# Designing a minibinder for 7,8-dihydroneopterin aldolase

The target is 7,8-dihydroneopterin aldolase from Hyphomicrobiales.

Target sequence: MSATDRLVLKDLAIFARHGLFDAEAELGQRFYIDVTVHADLSYAENADEADGTVNWADLVEVTTTAFTERRYKLIEAATAAIAKAVLAHFDRATHVRVEVRKPSAPIEALFAYTSVIIERDRA

Starting binder: GLTIKEILLRNIFYFALRVYYGLSPNPRAEEVSEEQVEELFRRLSEDYSPEDIEIMRRFYEEMKR

In silico complex, binder last:
Amino acid sequence: MSATDRLVLKDLAIFARHGLFDAEAELGQRFYIDVTVHADLSYAENADEADGTVNWADLVEVTTTAFTERRYKLIEAATAAIAKAVLAHFDRATHVRVEVRKPSAPIEALFAYTSVIIERDRA
Amino acid sequence: GLTIKEILLRNIFYFALRVYYGLSPNPRAEEVSEEQVEELFRRLSEDYSPEDIEIMRRFYEEMKR
Repeated sequence: MSATDRLVLKDLAIFARHGLFDAEAELGQRFYIDVTVHADLSYAENADEADGTVNWADLVEVTTTAFTERRYKLIEAATAAIAKAVLAHFDRATHVRVEVRKPSAPIEALFAYTSVIIERDRA
Repeated sequence: GLTIKEILLRNIFYFALRVYYGLSPNPRAEEVSEEQVEELFRRLSEDYSPEDIEIMRRFYEEMKR
């Protein structure tokens, strides 16, 4: 398979209470999510039909729902839940890359963010 | 040392400075005016208790030193 076409949802901002610590559950924080979906877009290119591609509105909804459906102690688990949900929802997707950035992680240091990146192929 | 809640609140405050005023992850006191920071605290008080805001203000005062 030589198709490397992809659609990108970048920097989706979601407030959530994920984390190991009680303070995180109490106060919450903002997370930022990138989702890259690999799919063969040749049909959409030729037919100019929405059925031939990944709908961004659906991608936002699937991502948001998967991220917020429950509180996760580890953002690794939350990130994996998004990847699984995206592949389950979009039959055209052959691969997904999900990054969850946690800029306010309660670590006594100065940094732009910490993040988890998970990639999954369609099984 | 700092509690986890204090660290989280500091990092929330520093991140808010980035979002509202475009500061770097390592903000410096001269990058914002006191008026800008008081406005930020006013906005944050919609979501955070006065005690939480006081903790953030302490970190602002430390940043000025």

Nothing here is measured: all structures and effects on binding are computed predictions.

## 1. K5M+R10W

Q: In the binder's first helix, K5 lies against target A23 and L27 and forms a salt bridge with E26, while R10 hydrogen-bonds to the backbone of target A109. What does K5M+R10W do?

A: Computed binding goes down sharply, so the starting binder remains the current lead. M5 keeps the packing without the salt bridge, and W10 finds no lasting partner. Binder P25 leaves target F111 and A112, though binder R18 gains a hydrogen bond to the F111 backbone. The lost contacts may contribute, but neither substitution can be singled out.

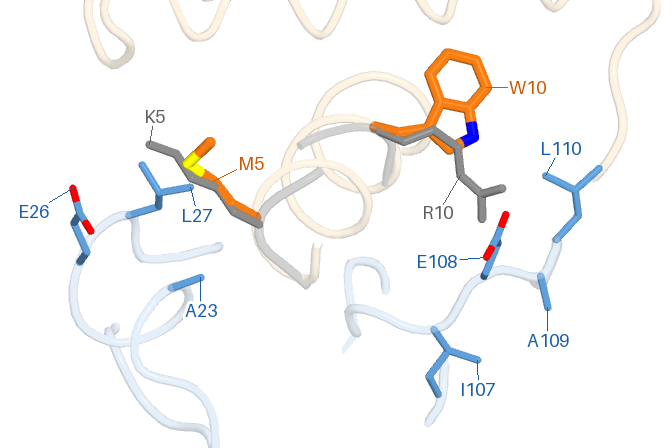
K5M+R10W near target E26, L27 and A109, with old side chains gray, new ones orange and target residues blue. The close-ups each come from a single predicted structure, whose polar contacts are dashed; the discussion ignores those that don't recur across predictions.

## 2. N11V+P25I

Q: Binder N11, midway along the first helix, touches target S104 and hydrogen-bonds to the backbone of A105 and I107. Binder P25, in a loop, rests on target F111 and A112. How does N11V+P25I fare?

A: It ranks far lower and has no reliable placement on the target. Valine's side chain cannot form hydrogen bonds, a plausible cause, although P25I may share the blame.

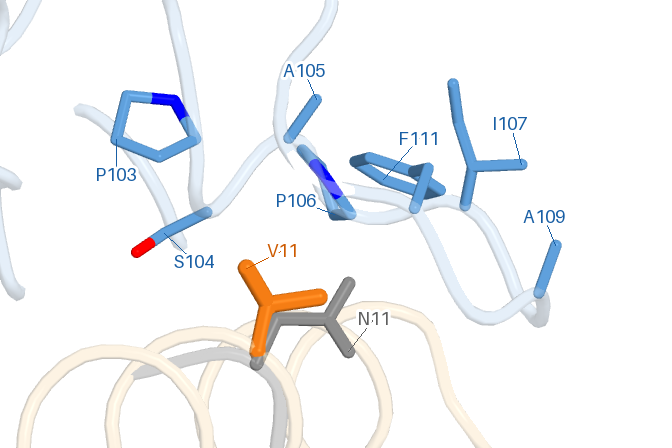
N11V laid onto the current lead's pose, near target S104, A105 and I107.

## 3. R10K

Q: What happens when R10K puts lysine in place of the arginine that bonds to target A109's backbone?

A: The ranking is about the same, and the current lead stays. K10 makes no consistent contact, while binder D47 gains a salt bridge with target R30 and binder Y48 bonds to target G28's backbone. Either the A109 bond matters little or these gains offset it.

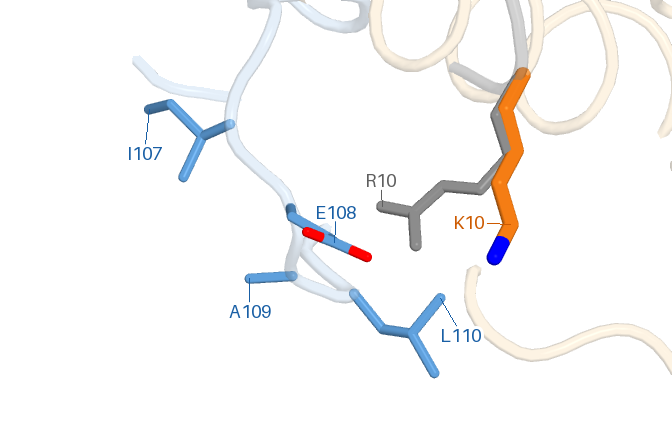
R10K beside target E108, A109 and L110.

## 4. R18Q

Q: Binder R18, in the first helix, leans on target A112 and hydrogen-bonds to its backbone. What is the effect of R18Q?

A: Computed binding is essentially unchanged, and the current lead keeps R18. Q18 has no stable hold on the target, which suggests that the arginine's contacts are dispensable.

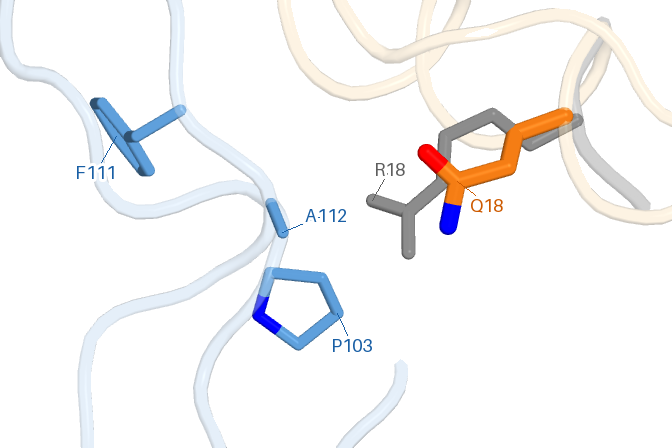
R18Q near target P103, F111 and A112.

## 5. I7A+N11L

Q: Binder I7 sits against target P106, I107 and E108, a helical turn from binder N11 and its bonds to the target backbone. How does I7A+N11L compare?

A: It is predicted to bind far worse, with no dependable pose. Alanine offers less packing surface, and leucine has roughly asparagine's size without its hydrogen-bonding amide. Either loss could be responsible.

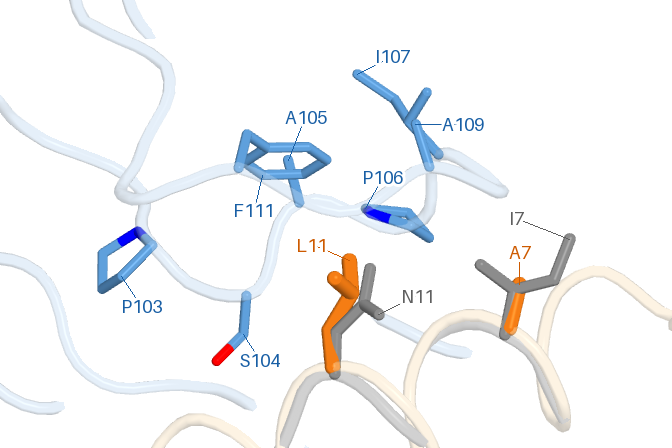
I7A+N11L laid onto the current lead's pose, near target A105, P106 and I107.

## 6. I7L+Y48F

Q: Binder I7 covers target P106 through E108, and the binder's loop residue Y48 grazes target F15, L27 and G28. Where does I7L+Y48F rank?

A: It ranks lower than the current lead. L7 meets the same target residues, while F48 brushes only L27. Altered branching at position 7 or the missing hydroxyl at 48 could matter, but the contacts do not settle which.

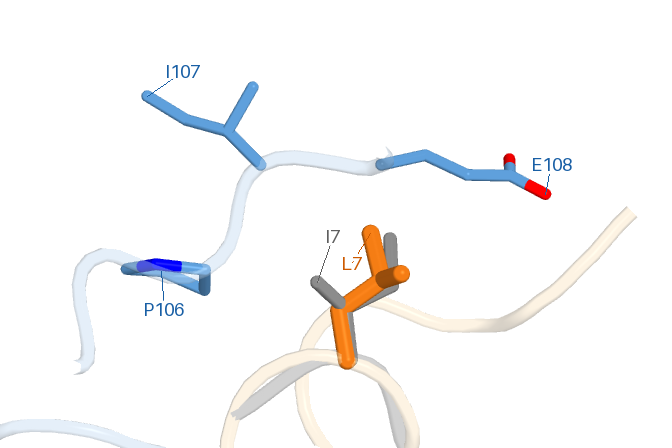
I7L against target P106, I107 and E108.

## 7. L8T

Q: Binder L8, in the first helix, nestles among target A23, E24, L27, S104 and P106. What follows from L8T?

A: The substitution is expected to hurt. T8 retains only target L27. The smaller, more polar threonine probably cannot span the space between the target's helix and its loop around P106.

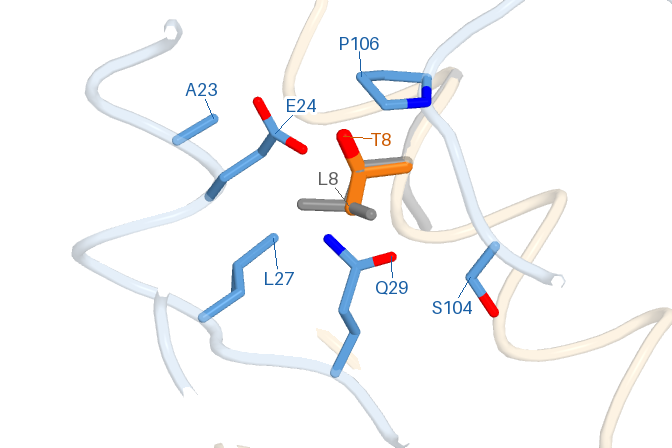
L8T among target A23, E24, L27, S104 and P106.

## 8. P25V+D47F

Q: Binder P25 rests on target F111 and A112, while D47, in the binder's second helix, has no regular partner. What does P25V+D47F bring?

A: Computed binding goes up, and this design becomes the current lead. V25 keeps proline's partners, and F47 lightly touches target R30. A more adaptable loop or added nonpolar surface might help, but the contacts offer no clear explanation.

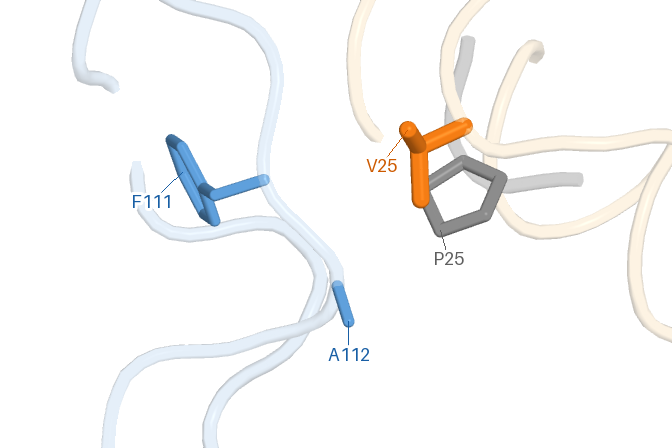
P25V beside target F111 and A112.

## 9. R18L

Q: How does the binder respond when R18L replaces the arginine contacting target A112 with leucine?

A: It ranks far lower. L18 loses touch with A112, but so does Q18 at no apparent cost, so lost contacts alone do not explain the drop. The position may need a polar side chain that is comfortable in water.

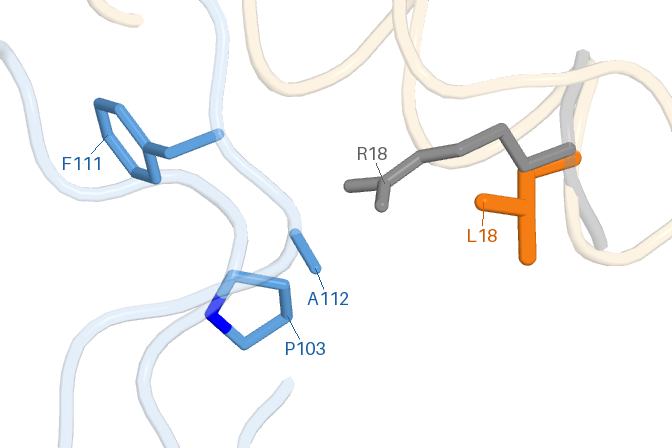
R18L near target P103, F111 and A112.

## 10. L2M+L8F

Q: L2, in the binder's opening loop, skims target E108, and binder L8 sits between the target helix and P106. What is predicted for L2M+L8F?

A: Computed binding falls steeply. M2 settles against target E108 and F8 adds target Q29 to leucine's partners, but binder I4 loses target P106. The bulky ring may crowd the site, though its effect cannot be separated from that of L2M.

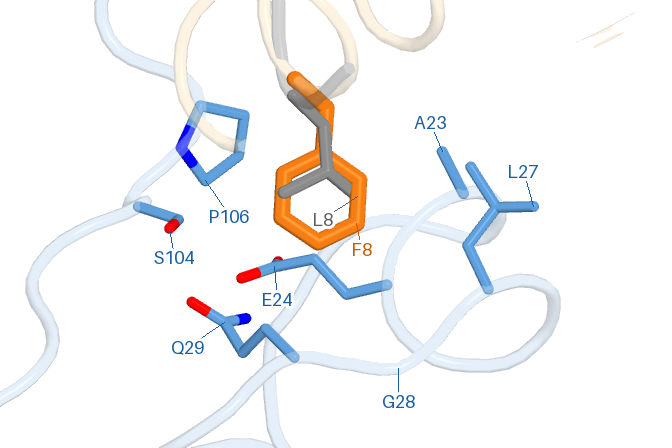
L8F among target A23, L27, Q29 and P106.

## 11. V19E

Q: V19, late in the binder's first helix, only just reaches target Y32. What does V19E change?

A: The design is predicted to bind better and becomes the current lead. E19 hydrogen-bonds to target Y32, probably because its longer side chain brings a carboxylate to the tyrosine hydroxyl. Binder F15 also gains packing with target R30, and binder Y48 with target F15.

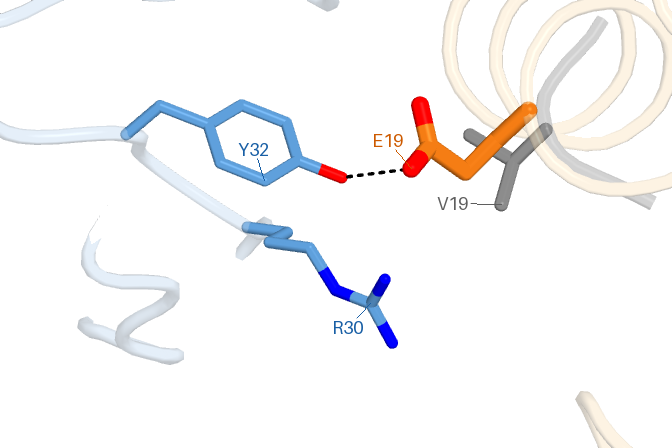
V19E near target R30 and Y32.

## 12. E19I

Q: With binder E19 hydrogen-bonded to target Y32, how does E19I fare?

A: It ranks lower. I19 hardly meets Y32, and the packing gained alongside glutamate disappears. Isoleucine behaves much like valine, supporting the idea that this site rewards a hydrogen-bond acceptor.

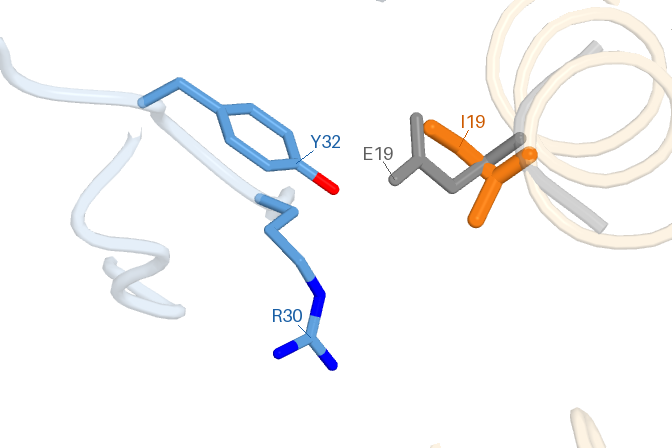
E19I near target R30 and Y32.

## 13. N11V+E19R

Q: Binder N11 bonds to the backbone of target A105 and I107, and binder E19 to target Y32. What comes of N11V+E19R?

A: The pair is expected to hurt greatly, and the binder's position becomes uncertain. R19 might be repelled by target R30. Still, designs 2, 5 and 13 all replace N11 and all lack a reliable pose, which points to the asparagine as an anchor, although none changes it alone.

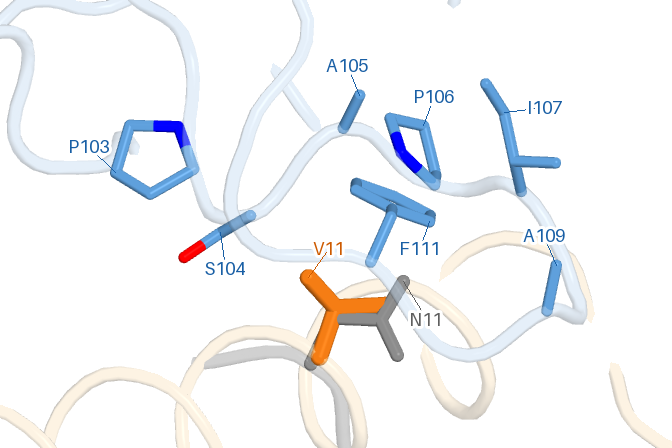
N11V laid onto the current lead's pose, near target S104, A105 and I107.

## 14. L8V

Q: Binder L8 spans from target A23, E24 and L27 to S104 and P106. How does L8V compare?

A: Computed binding drops a long way. V8 keeps only target L27 and P106, and binder I4 loses P106, although binder R10 picks up target L110. Valine is nonpolar like leucine but short and branched like threonine, so reach and shape appear to matter.

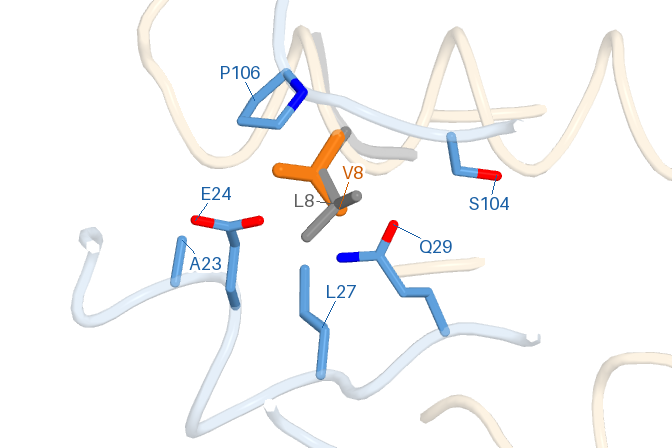
L8V among target A23, E24, L27, S104 and P106.

## 15. L2V+I12Y

Q: Binder L2 brushes target E108, and I12, in the binder's first helix, has faint contact with target G28 and S104. Where does L2V+I12Y land?

A: It ranks far below the current lead. V2 still skims E108, and Y12 presses against target F15, Q29, R30 and S104. Meanwhile binder L8 trades target A23 and P106 for Q29. The tyrosine may push L8 out of its seat, though L2V could also contribute.

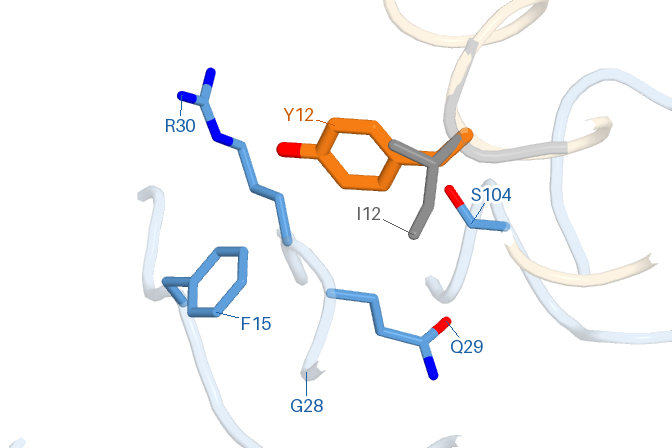
I12Y near target F15, Q29, R30 and S104.

## 16. F15T+F47V

Q: The binder's F15, in the first helix, lies against target R30, Y32 and P103, while binder F47 now touches the target's F15. What does F15T+F47V do?

A: It ranks higher, and both substitutions enter the current lead. T15 stays against target P103 and hydrogen-bonds to its backbone and to S104, while V47 keeps target F15. Binder E19 adds a salt bridge with target R30 and packing with Y32, and binder N11's backbone bonds to target S104. Binder Y48 loses target F15. Smaller side chains may let this polar network form, though neither substitution is tested alone.

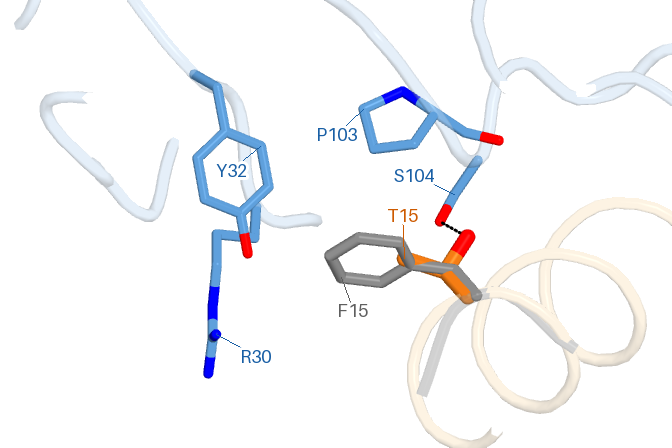
Binder F15T among target R30, Y32, P103 and S104.

## 17. V25M

Q: The binder's loop residue V25 rests on target F111 and A112. What is the result of V25M?

A: The design is predicted to bind worse, so valine stays. M25 keeps those partners and adds target L110, so the contacts do not explain the decline. Holding a long, flexible side chain in place may cost more than it returns.

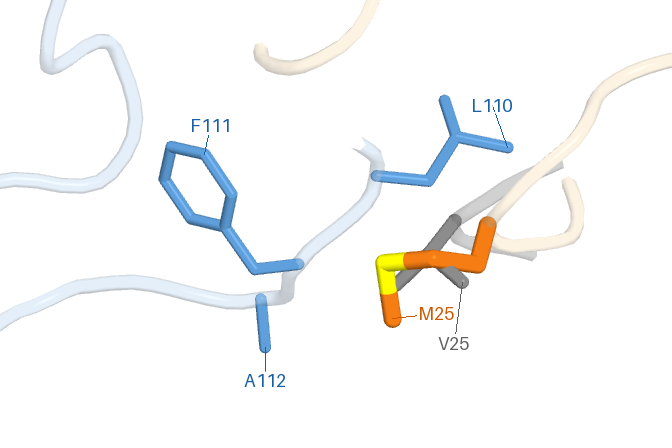
V25M beside target L110, F111 and A112.

## What the target wants from a binder

The best overall is design 16, which carries F15T+V19E+P25V+D47V and ranks far higher than the start, with a confidently predicted interface.

Final binder: GLTIKEILLRNIFYTALREYYGLSVNPRAEEVSEEQVEELFRRLSEVYSPEDIEIMRRFYEEMKR

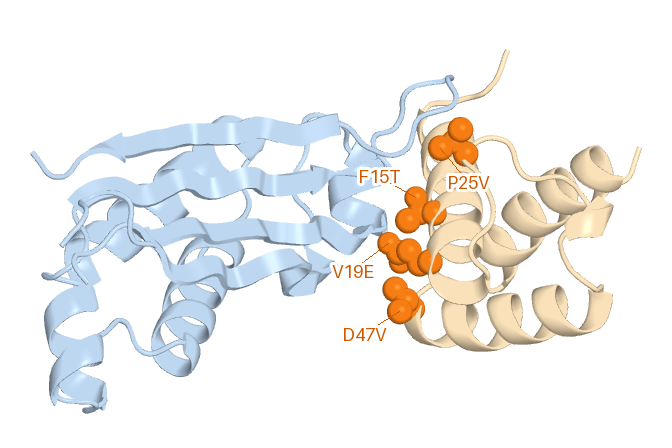
The final complex, with the target pale blue, the binder pale orange and side chains that differ from the start as orange spheres.

The predictions favor a binder whose first helix combines fitted nonpolar packing with hydrogen bonds to the target loop from P103 to A112. Binder I4, I7 and L8 gather around target P106, and leucine outranks both threonine and valine at position 8. Binder N11 appears to anchor the pose through the target backbone, T15 adds hydrogen bonds nearby, and an acidic E19 suits target R30 and Y32.

At the edges, the best design has compact valines at binder positions 25 and 47, each introduced alongside another substitution, and it keeps the salt bridge from binder K5 to target E26. Binder position 10 tolerates lysine, and position 18 tolerates glutamine.

The predictions disfavor leucine at binder position 18, nonpolar residues at 19 and methionine at 25. Paired substitutions also argue, less directly, against nonpolar replacements for N11 and aromatic rings at 8 or 12. Touching more of the target does not by itself improve computed binding.